User: The target is the transcriptional regulator Spx from Lactococcus.

Target sequence: MMIKIYSFAEVNRRTKQARAWLLEHDLQHQMITKDNLTLDILKKILIVSDNGFDDVLISEQRTKIYKKMKSVTKMTTMQLFEKILENPKLLKEPIIFDDNKMLTGYNSEEIRKFLPRDRKK

Starting antibody Fv, each chain numbered sequentially: VH: EVQLVQSGAEVKKPGESLKISCKGSGYTFTYSAIGWVRQMPGKGLEWMGIIWPGDSVKRYSPSFQGQVTISADKSISTAYLQWSSLKASDTAMYYCARTKFFDGLYDFWGQGTLVTVSS VL: DIVMTQSPDSLAVSLGERATINCKSSQSLDEFNGKINVLAWYQQKPGQPPKLLIYWGDVRDSGVPDRFSGSGSGTDFTLTISSLQAEDVAVYYCQQQRSAPYTFGQGTKVEIK

This is the structural model for those sequences.
């Protein structure tokens, strides 16, 4: 499974930490930035998320966005996808994921879930 | 693990009131909405309405508007479905379910509450 | 309201054979030029609550066996069970997520022939 890292820009400190950890453990990864975030990538991220948009949206914007989604004139889930694709800053960074799982931010214990089965012991 | 546990089966007479419950656990209750779905004996699934427990915003199917009340108490992670005056035609299985996203997509369901209304 | 119509109402299929269930919506469920269809499929075994199988038209929910697949776009959708197993005896429902009320199809009962 190919590990992918979304980050708005690669200069983010936690993004650098995640990449360094993956390199240290000989784990290949692909970078996704604001310039190549696609609907297919966003779809995959949400498919593997445990808590949907709560896992992936920056906390400062969630209350405002969710209020619009609940109202009679509300933003639909698909309109939120469009908003994110137009404004990738709405996503947390980094988002580390593969076909089965994800992690937002950097955590030295949690990132170990990306180790191959034979190296997890 | 996510669980939705509903209150037990009810046997009622027409004209009586009833409030049934749906308690969520294993997730943050306010992060998802709770929908209510009716299934009359031998029939299909009917969407009744939805509530967001965090701010108590709710929405009803036109078929159920004014017929039932949907509510929630987020302090005990519980949603409710309530009738002020039951009818025999309210005899059904009632499910609660939690949304995966905002749009009525339900990834976890309660076990159901059978309500029997007979004279 | 968006009307969801399933066909057939019931279906008998031999073990290990393919079962095909159709769902038609009264309005298009298409988003992003068919990349997402706001349609889900549920399985309800006798005496049990419904269980999510497929969402966004073709995405299997976690833990759903590979023999279940969703396809179609626009207003015409299909649930396929590639090799029917005994535990697949159930009623299957489609549901739209375009607009409230989030209506279900009338159900399709699948039995072993």
């Amino acid at each position: 499974m190919m590990i992918k890292i979304y980050s708005f820009a690669e200069v983010n400190r936690r993004t650098k930490q995640a990449r360094a950890w993956l390199l240290e453990h000989d784990l290949q990864h692909q970078m996704i930035t604001k310039d190549n975030l696609t609907l297919d990538i966003l779809k995959k991220i949400l498919i593997v998320s445990d808590n949907g948009f709560d896992d992936v949206l920056i906390s400062e914007q969630r209350t405002k966005i969710y209020k619009k989604m609940k109202s009679v004139t509300k933003m639909t889930t698909m309109q939120l996808f469009e908003k994110i694709l137009e404004n990738p800053k709405l996503l947390k960074e980094p988002i580390i994921f593969d076909d089965n799982k994800m992690l937002t931010g950097y955590n030295s214990e949690e990132i170990r879930k990306f180790l191959p089965r034979d190296r997890k012991k | 693990e996510v669980q939705l546990v509903q209150s037990g089966a009810e046997v009622k007479k027409p004209g009586e009131s009833l409030k049934i419950s749906c308690k969520g656990s294993g997730y943050t209750f306010t992060y998802s909405a709770i929908g209510w779905v009716r299934q009359m004996p031998g029939k299909g699934l009917e969407w009744m309405g939805i509530i967001w427990p965090g701010d108590s915003v709710k929405r009803y199917s036109p078929s159920f508007q004014g017929q039932v009340t949907i509510s929630a108490d987020k302090s005990i992670s519980t949603a409710y479905l309530q009738w002020s005056s039951l009818k025999a035609s309210d005899t059904a299985m009632y499910y609660c379910a939690r949304t995966k996203f905002f749009d009525g997509l339900y990834d976890f369901w309660g076990q159901g509450t059978l309500v029997t209304v007979s004279s | 309201d968006i009307v969801m119509t399933q066909s057939p109402d019931s279906l008998a299929v031999s073990l290990g054979e393919r079962a095909t269930i159709n769902c038609k919506s009264s309005q298009s469920l298409d988003e992003f030029n068919g990349k997402i269809n706001v349609l889900a499929w549920y399985q309800q075994k006798p005496g049990q609550p419904p269980k999510l199988l497929i969402y966004w038209g073709d995405v299997r929910d976690s833990g759903v066996p590979d023999r279940f697949s969703g396809s179609g776009s626009g207003t015409d959708f299909t649930l396929t069970i590639s090799s029917l197993q005994a535990e697949d005896v159930a009623v299957y429902y489609c549901q739209q997520q375009r607009s409230a009320p989030y209506t279900f199809g009338q159900g399709t009962k699948v039995e072993i022939k």

All effects on binding discussed here, like the structures, are computed rather than measured.

The first round makes heavy G54D, heavy F102P and light E31Y. Heavy Gly54 has no steady contact, heavy Phe102 rests on target Phe53, Tyr66 and Met69, and light Glu31 on target Met78. Tell me what this does to affinity.

Expert: It raises predicted affinity, so this becomes the parent. Heavy Pro102 meets target Phe53 and Leu80, light Tyr31 keeps Met78, and heavy Asp54 grazes Lys70 and Thr73. Heavy Asp55 and Val57 gain target Lys74. Proline may stiffen the loop, and tyrosine should suit methionine, but neither is isolated.

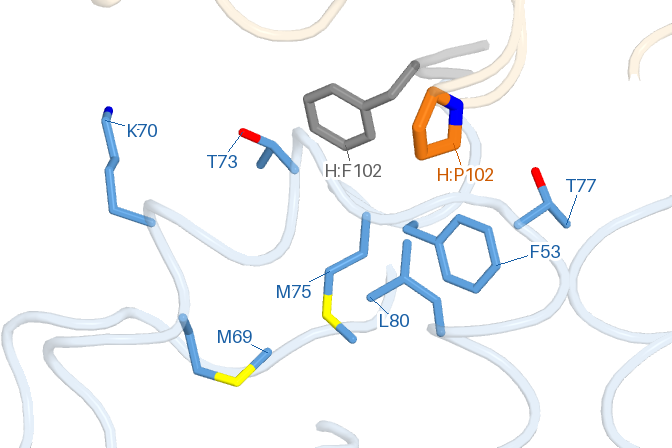
Heavy F102P near target Phe53, Met69 and Leu80, with the old side chain gray, the new orange and target residues blue. The close-ups each come from a single predicted structure, whose polar contacts are dashed; the discussion ignores those that don't recur across predictions.

User: What's the outcome of light F32V, W56Y and D58E? Phe32 covers target Leu39, Met78, Phe81 and Glu82, Trp56 covers Lys43, Ile47 and Phe81, and Asp58 grazes Lys43.

Expert: A large predicted reduction, with no reliable pose to read contacts from. Shrinking two aromatics probably leaves this largely hydrophobic patch poorly covered.

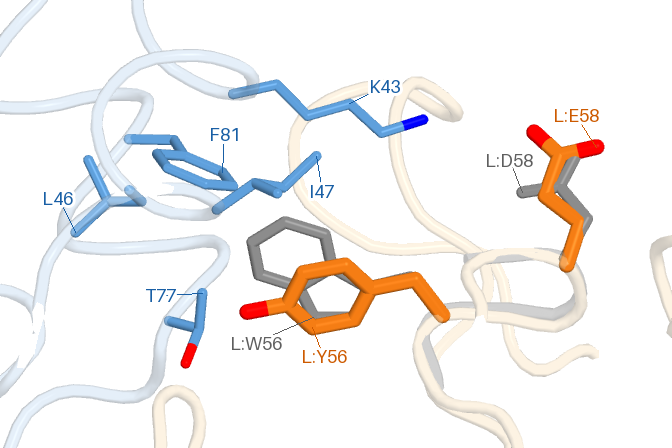
Light W56Y and D58E, laid onto the parent's pose, near target Lys43, Ile47 and Phe81.

User: What is the expected effect of heavy Y31F and V57A? Tyr31 lies against target Asn51 and Asp54, and Val57 against Lys74.

Expert: Essentially none, so the parent stays. Heavy Phe31 keeps target Asp54, heavy Ala57 only brushes Lys74, and light Tyr55 picks up Ile47. The lost hydroxyl and methyl groups seem dispensable here.

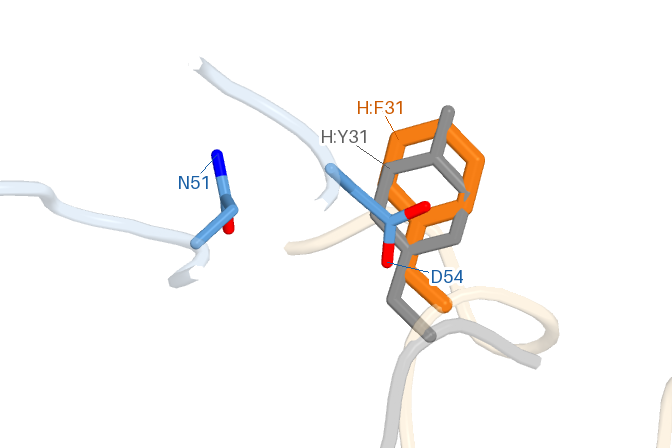
Heavy Y31F beside target Asn51 and Asp54.

User: True or false: heavy R98P and D103G with light I36N and V59S strengthen binding. Heavy Arg98 grazes target Asp50 and Asn51, and heavy Asp103 touches Thr76 and hydrogen-bonds to Thr77. Light Ile36 contacts target Lys43, Met78 and Phe81, and light Val59 contacts Ile47.

Expert: False; predicted binding is far weaker, and the pose is uncertain. Losing the Thr77 bonds, making hydrophobic contacts polar and distorting the loop could each contribute.

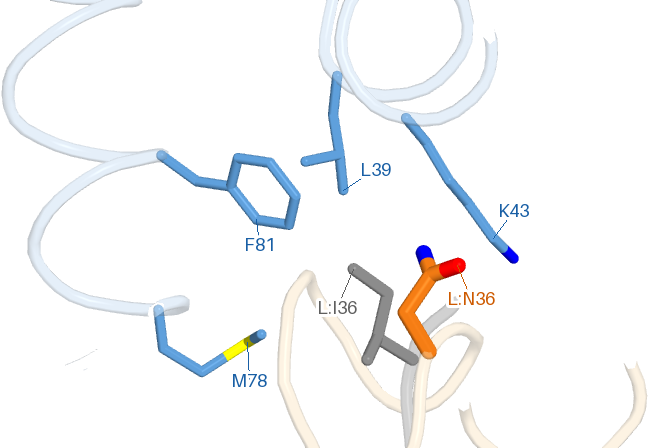
Light I36N, laid onto the parent's pose, near target Leu39, Lys43, Met78 and Phe81.

User: Do heavy D54Q, D55Y and P102F with light K35S help or hurt? Heavy Asp54 grazes target Lys70 and Thr73, Asp55 pairs with Lys74, and Pro102 meets Phe53 and Leu80. Light Lys35 touches target Leu39, pairs with Asp40 and bonds through its backbone to Lys43.

Expert: They hurt, by prediction. Heavy Gln54 loses contact, Tyr55 lies on target Tyr66, and Phe102 adds Tyr66 and Met69. Light Ser35 keeps only its backbone bond. The extra packing apparently cannot offset losses that include two salt bridges.

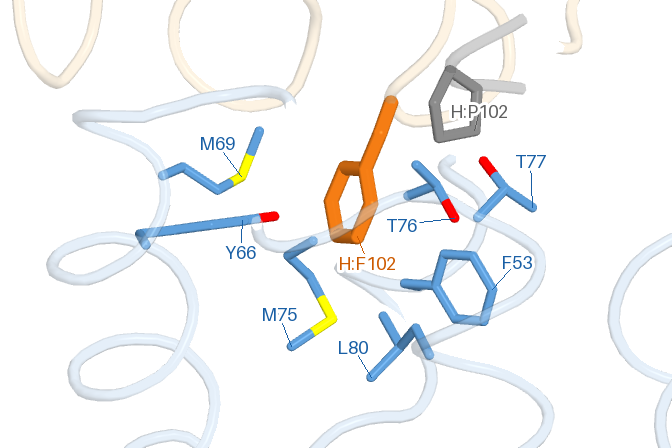
Heavy P102F among target Phe53, Tyr66, Met69 and Leu80.

User: True or false: heavy T28S, A33P and V57A with light D61A would outperform the parent. Only heavy Val57 has a steady contact, with target Lys74.

Expert: True, in the prediction, and this is the new parent. Heavy Ser28 hydrogen-bonds to target Asp54, while heavy Ala57, Trp52 and Asp55 settle on target Lys70. Heavy Pro33 and light Ala61 make no steady contact. The new bond may help, though credit cannot be assigned.

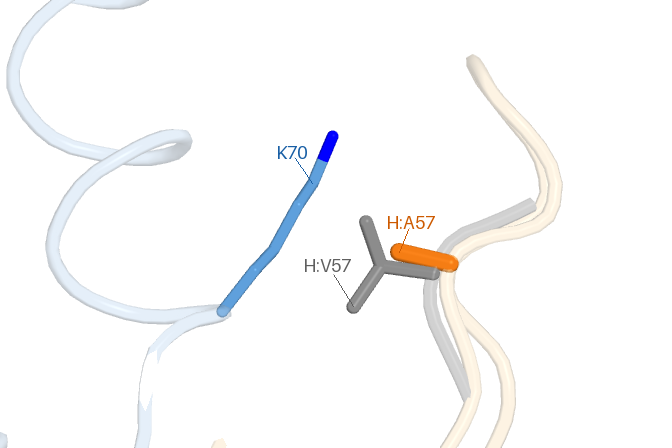
Heavy V57A near target Lys70, with the old binder laid onto the new pose.

User: Tell me what heavy D54E and D55Q with light F32I do to affinity. Both aspartates pair with target Lys70, and light Phe32 covers Leu39, Met78, Phe81 and Glu82.

Expert: They lower it sharply in the model. Both salt bridges vanish, and light Ile32 reaches only target Leu39. Isoleucine probably cannot replace the ring's broad face.

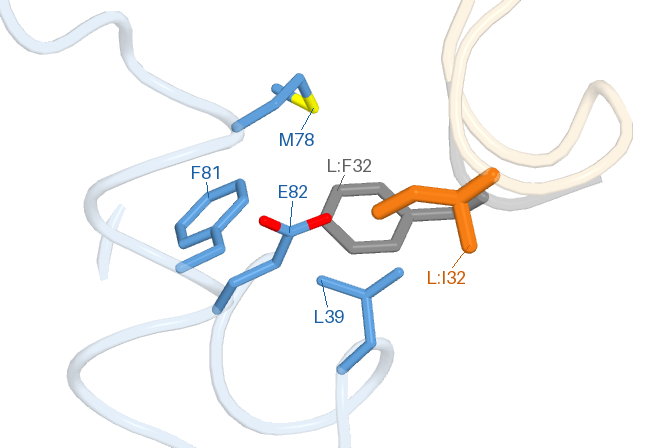
Light F32I beside target Leu39, Met78, Phe81 and Glu82.

User: What's the outcome of heavy A57V and T99S? Ala57 rests on target Lys70, and Thr99 has no steady contact.

Expert: A predicted improvement, carried forward as the parent. Heavy Val57, Trp52, Asp54 and Asp55 gather around target Lys74, the aspartates forming salt bridges. Heavy Ser99 stays out of contact. Since alanine at 57 did no evident harm earlier, the gain may depend on context or on an indirect effect of the serine.

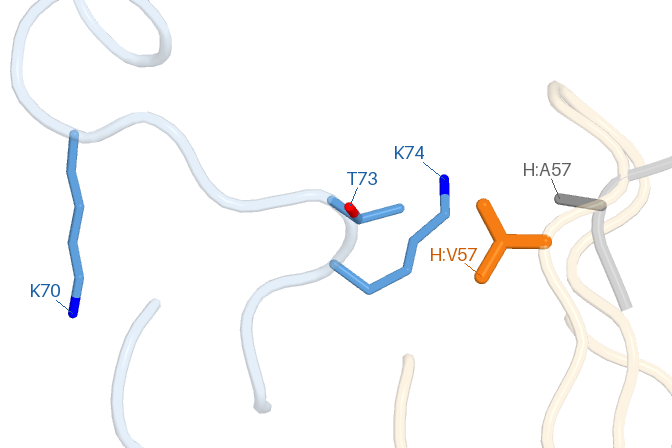
Heavy A57V near target Lys70, Thr73 and Lys74.

User: What should I expect from heavy K58T and P102L? Lys58 has no steady contact, and Pro102 sits against target Phe53, Thr76, Thr77 and Leu80.

Expert: Diminished binding is expected. Heavy Thr58 remains uninvolved, while Leu102 keeps target Phe53 but trades the rest for Tyr66 and Met69. Heavy Ser28 also loses its contacts. Proline may hold the loop in a better shape.

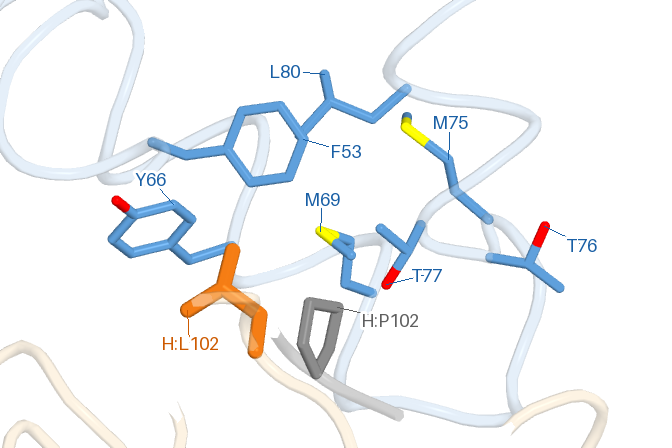
Heavy P102L among target Phe53, Tyr66, Met69, Thr77 and Leu80.

User: True or false: heavy S28R, D55L and R98Y strengthen binding. Ser28 hydrogen-bonds to target Asn51 and Asp54, Asp55 pairs with Lys74, and Arg98 bonds to the Asp50 backbone.

Expert: False; modelled binding gets weaker. Heavy Arg28 finds no steady partner, Leu55 lies on target Thr73, and Tyr98 just brushes Asn51. The grip on target Lys74 dissolves too, so the combined polar losses are a plausible cause.

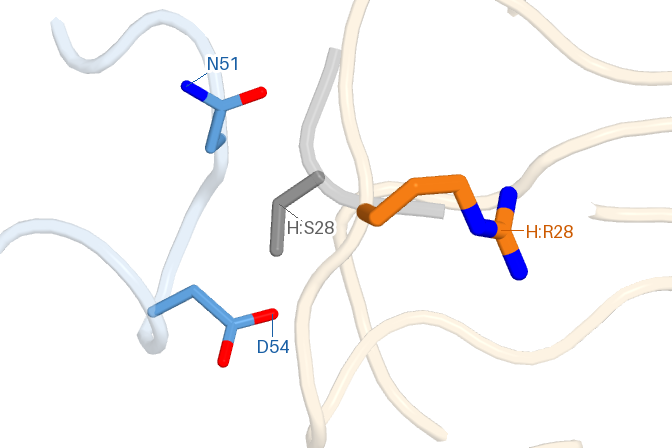
Heavy S28R near target Asn51 and Asp54.

User: Do heavy Y27F, D54N and R98H with light Y55W help or hurt? Heavy Tyr27 grazes target Asn51, Asp54 pairs with Lys74, and Arg98 bonds to Asp50. Light Tyr55 rests on target Ile47.

Expert: They are predicted to hurt. Heavy Phe27, His98 and Ser28 lose contact, Asn54 only skims target Thr73 and Lys74, and light Trp55 keeps Ile47. Polar contacts disappear with nothing evident to compensate, which may explain it.

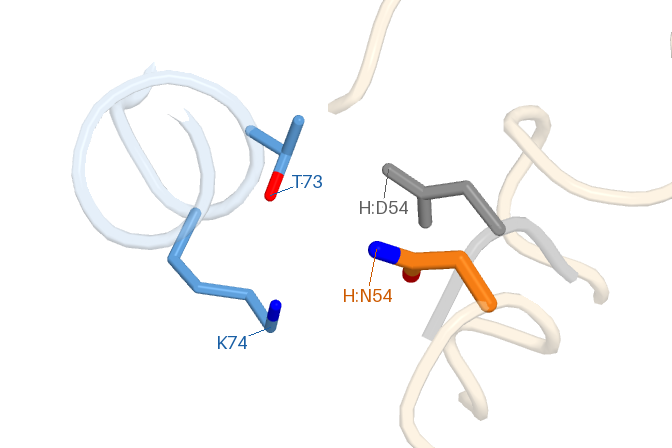
Heavy D54N near target Thr73 and Lys74.

User: True or false: heavy W52Q and K100R would outperform the parent. Trp52 leans on target Lys74. Lys100 bonds to the backbone of target Leu46, Ile47 and Ser49 and touches Asn51 and Gly52.

Expert: False, they tie in the prediction, and the parent stays. Heavy Arg100 keeps all three bonds, as suits a cation facing carbonyls at a helix end. Heavy Gln52 loses contact and both salt bridges to target Lys74 go, suggesting they are dispensable.

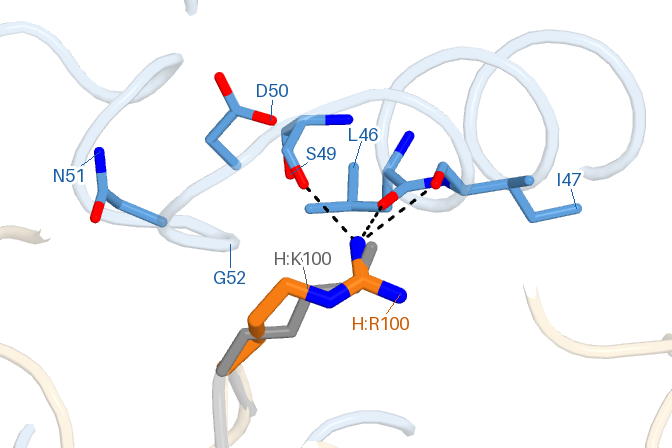
Heavy K100R beside target Leu46, Ile47, Ser49 and Asn51.

User: Tell me what heavy Y31K, D55T, P102L and D103T do to affinity. Tyr31 touches target Asp54, Asp55 pairs with Lys74, Pro102 meets Phe53, Thr76, Thr77 and Leu80, and Asp103 bonds to Thr77's backbone and side chain.

Expert: They greatly lower predicted affinity. Heavy Lys31 still touches target Asp54, but Thr55 only grazes Thr73, Leu102 keeps just Phe53, and Thr103 scarcely reaches Thr77. The fall exceeds that of the earlier leucine round, perhaps because the carboxylate anchor on Thr77 is gone.

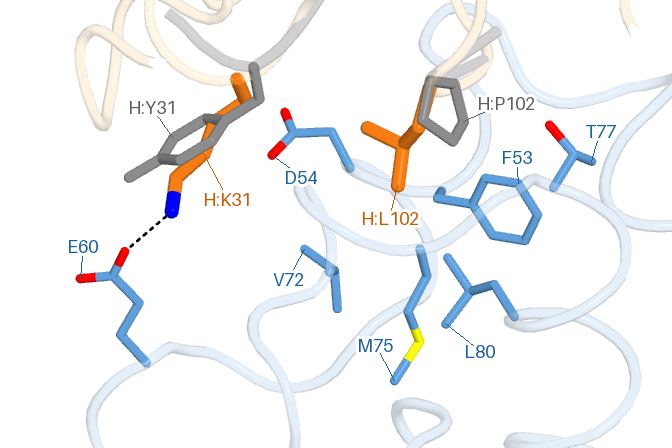
Heavy P102L and Y31K near target Phe53, Asp54, Thr77 and Leu80.

User: What's the outcome of heavy Y31S and R98K with light I36Y? Heavy Tyr31 touches target Asp54, heavy Arg98 bonds to Asp50, and light Ile36 nestles among Leu39, Lys43, Met78 and Phe81.

Expert: A predicted reduction. Heavy Ser31 keeps target Asp54, but heavy Lys98 and Ser28 lose contact. Light Tyr36 swaps target Leu39 and Lys43 for Thr77, suggesting that a ring fits this niche less well.

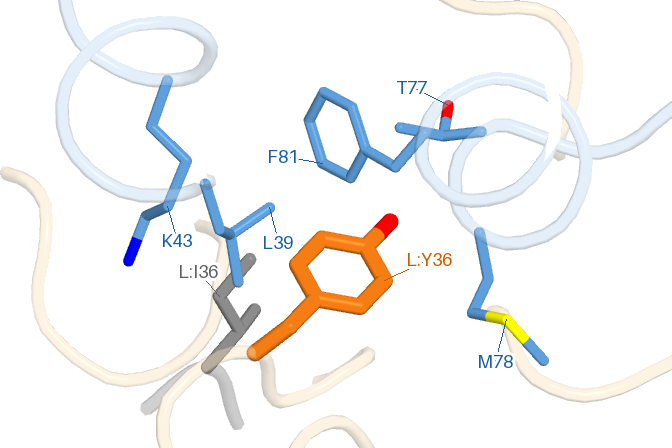
Light I36Y among target Leu39, Lys43, Thr77, Met78 and Phe81.

User: What is expected of heavy S28Y and P102M with light F32I and I36Y? Heavy Ser28 bonds to target Asn51 and Asp54, and Pro102 meets Phe53, Thr76, Thr77 and Leu80. Both light residues contact target Leu39, Met78 and Phe81, among others.

Expert: Binding is expected to diminish greatly. Heavy Met102 adds target Tyr66 and a backbone bond to Thr77, but heavy Asp103 loses its bond to Thr77's backbone, and Tyr28 only skims target Asp54. Light Ile32 loses target Phe81, and light Tyr36 loses Leu39. Disturbing both regions probably outweighs methionine's gains.

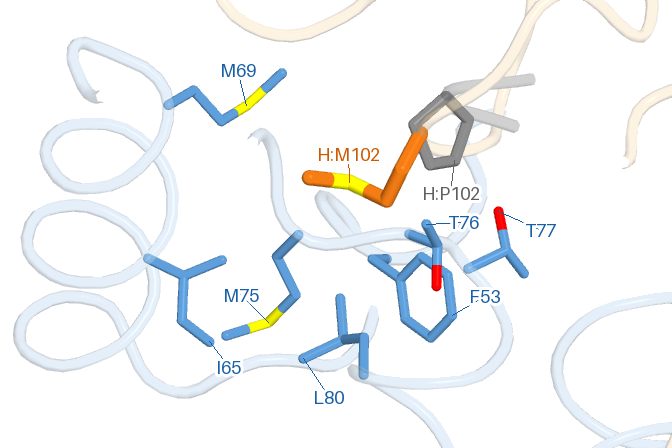
Heavy P102M among target Phe53, Thr76, Thr77 and Leu80.

User: True or false: heavy K100Q with light K35D strengthens binding. Heavy Lys100 bonds to the backbone of target Leu46, Ile47 and Ser49. Light Lys35 touches target Leu39 and bonds to Lys43.

Expert: False; predicted binding is much weaker, with no trustworthy pose. Light Asp35 might be repelled by nearby target Asp40, though the two changes cannot be separated.

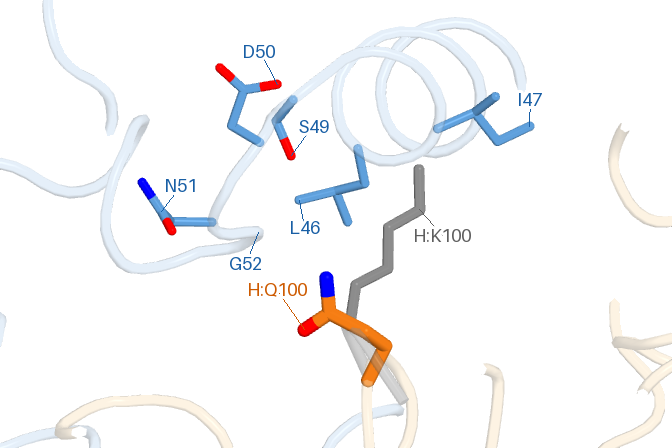
Heavy K100Q near target Leu46, Ile47, Ser49 and Asn51.

User: Do heavy D54L, D55N and K100I help or hurt? Both aspartates pair with target Lys74, and Lys100 makes those three backbone bonds.

Expert: Neither, by prediction, so the parent stays. Heavy Leu54 lies on target Tyr66 and Lys67, and Asn55 bonds to the Lys67 backbone. Heavy Ile100 touches only target Asn51 and Gly52, and heavy Ser28 loses its contacts. The new contacts may compensate, and a charge at 100 appears not to be essential.

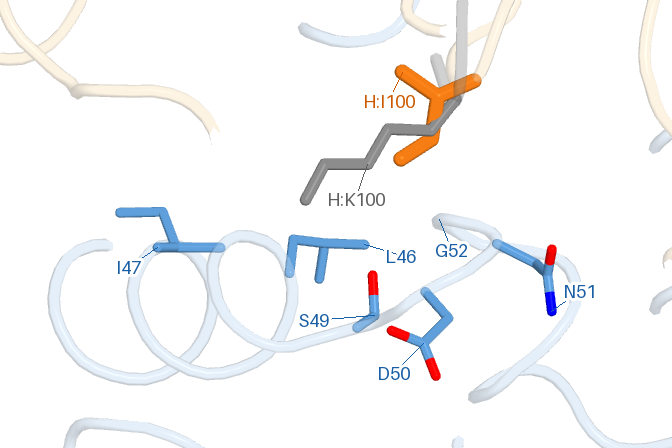
Heavy K100I near target Leu46, Ile47, Asn51 and Gly52.

User: Which design is best overall?

Expert: The round eight design, predicted to bind far better than the start, with a confidently modelled interface. It carries heavy T28S, A33P, G54D, T99S and F102P, plus light E31Y and D61A.

Final sequence: VH: EVQLVQSGAEVKKPGESLKISCKGSGYSFTYSPIGWVRQMPGKGLEWMGIIWPDDSVKRYSPSFQGQVTISADKSISTAYLQWSSLKASDTAMYYCARSKFPDGLYDFWGQGTLVTVSS VL: DIVMTQSPDSLAVSLGERATINCKSSQSLDYFNGKINVLAWYQQKPGQPPKLLIYWGDVRASGVPDRFSGSGSGTDFTLTISSLQAEDVAVYYCQQQRSAPYTFGQGTKVEIK

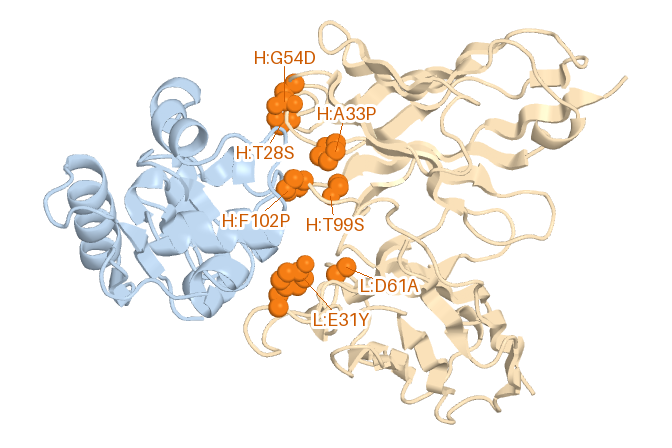
The final complex, target pale blue and binder pale orange, with side chains that differ from the start as orange spheres.

User: What does this target want from a binder?

Expert: The predictions favor hydrophobic cover over target Leu39, Ile47, Met78 and Phe81, from aromatic light Phe32 and Trp56 and branched light Ile36. They also favor heavy Phe101 and compact Pro102 against target Phe53, with heavy Asp103 bonding to Thr77. Small, polar heavy Ser28 and long, basic Arg98 suit the edge at target Asp50, Asn51 and Asp54. Heavy 52, 54, 55 and 100 look more adaptable, since some variants lose their contacts and still tie.

Every change rode with others, so individual verdicts are inferences. On that footing, the predictions argue against shrinking light Phe32, putting a ring or polar group at light 36, replacing light Lys35, enlarging heavy Pro102, or giving up heavy Arg98 or Asp103.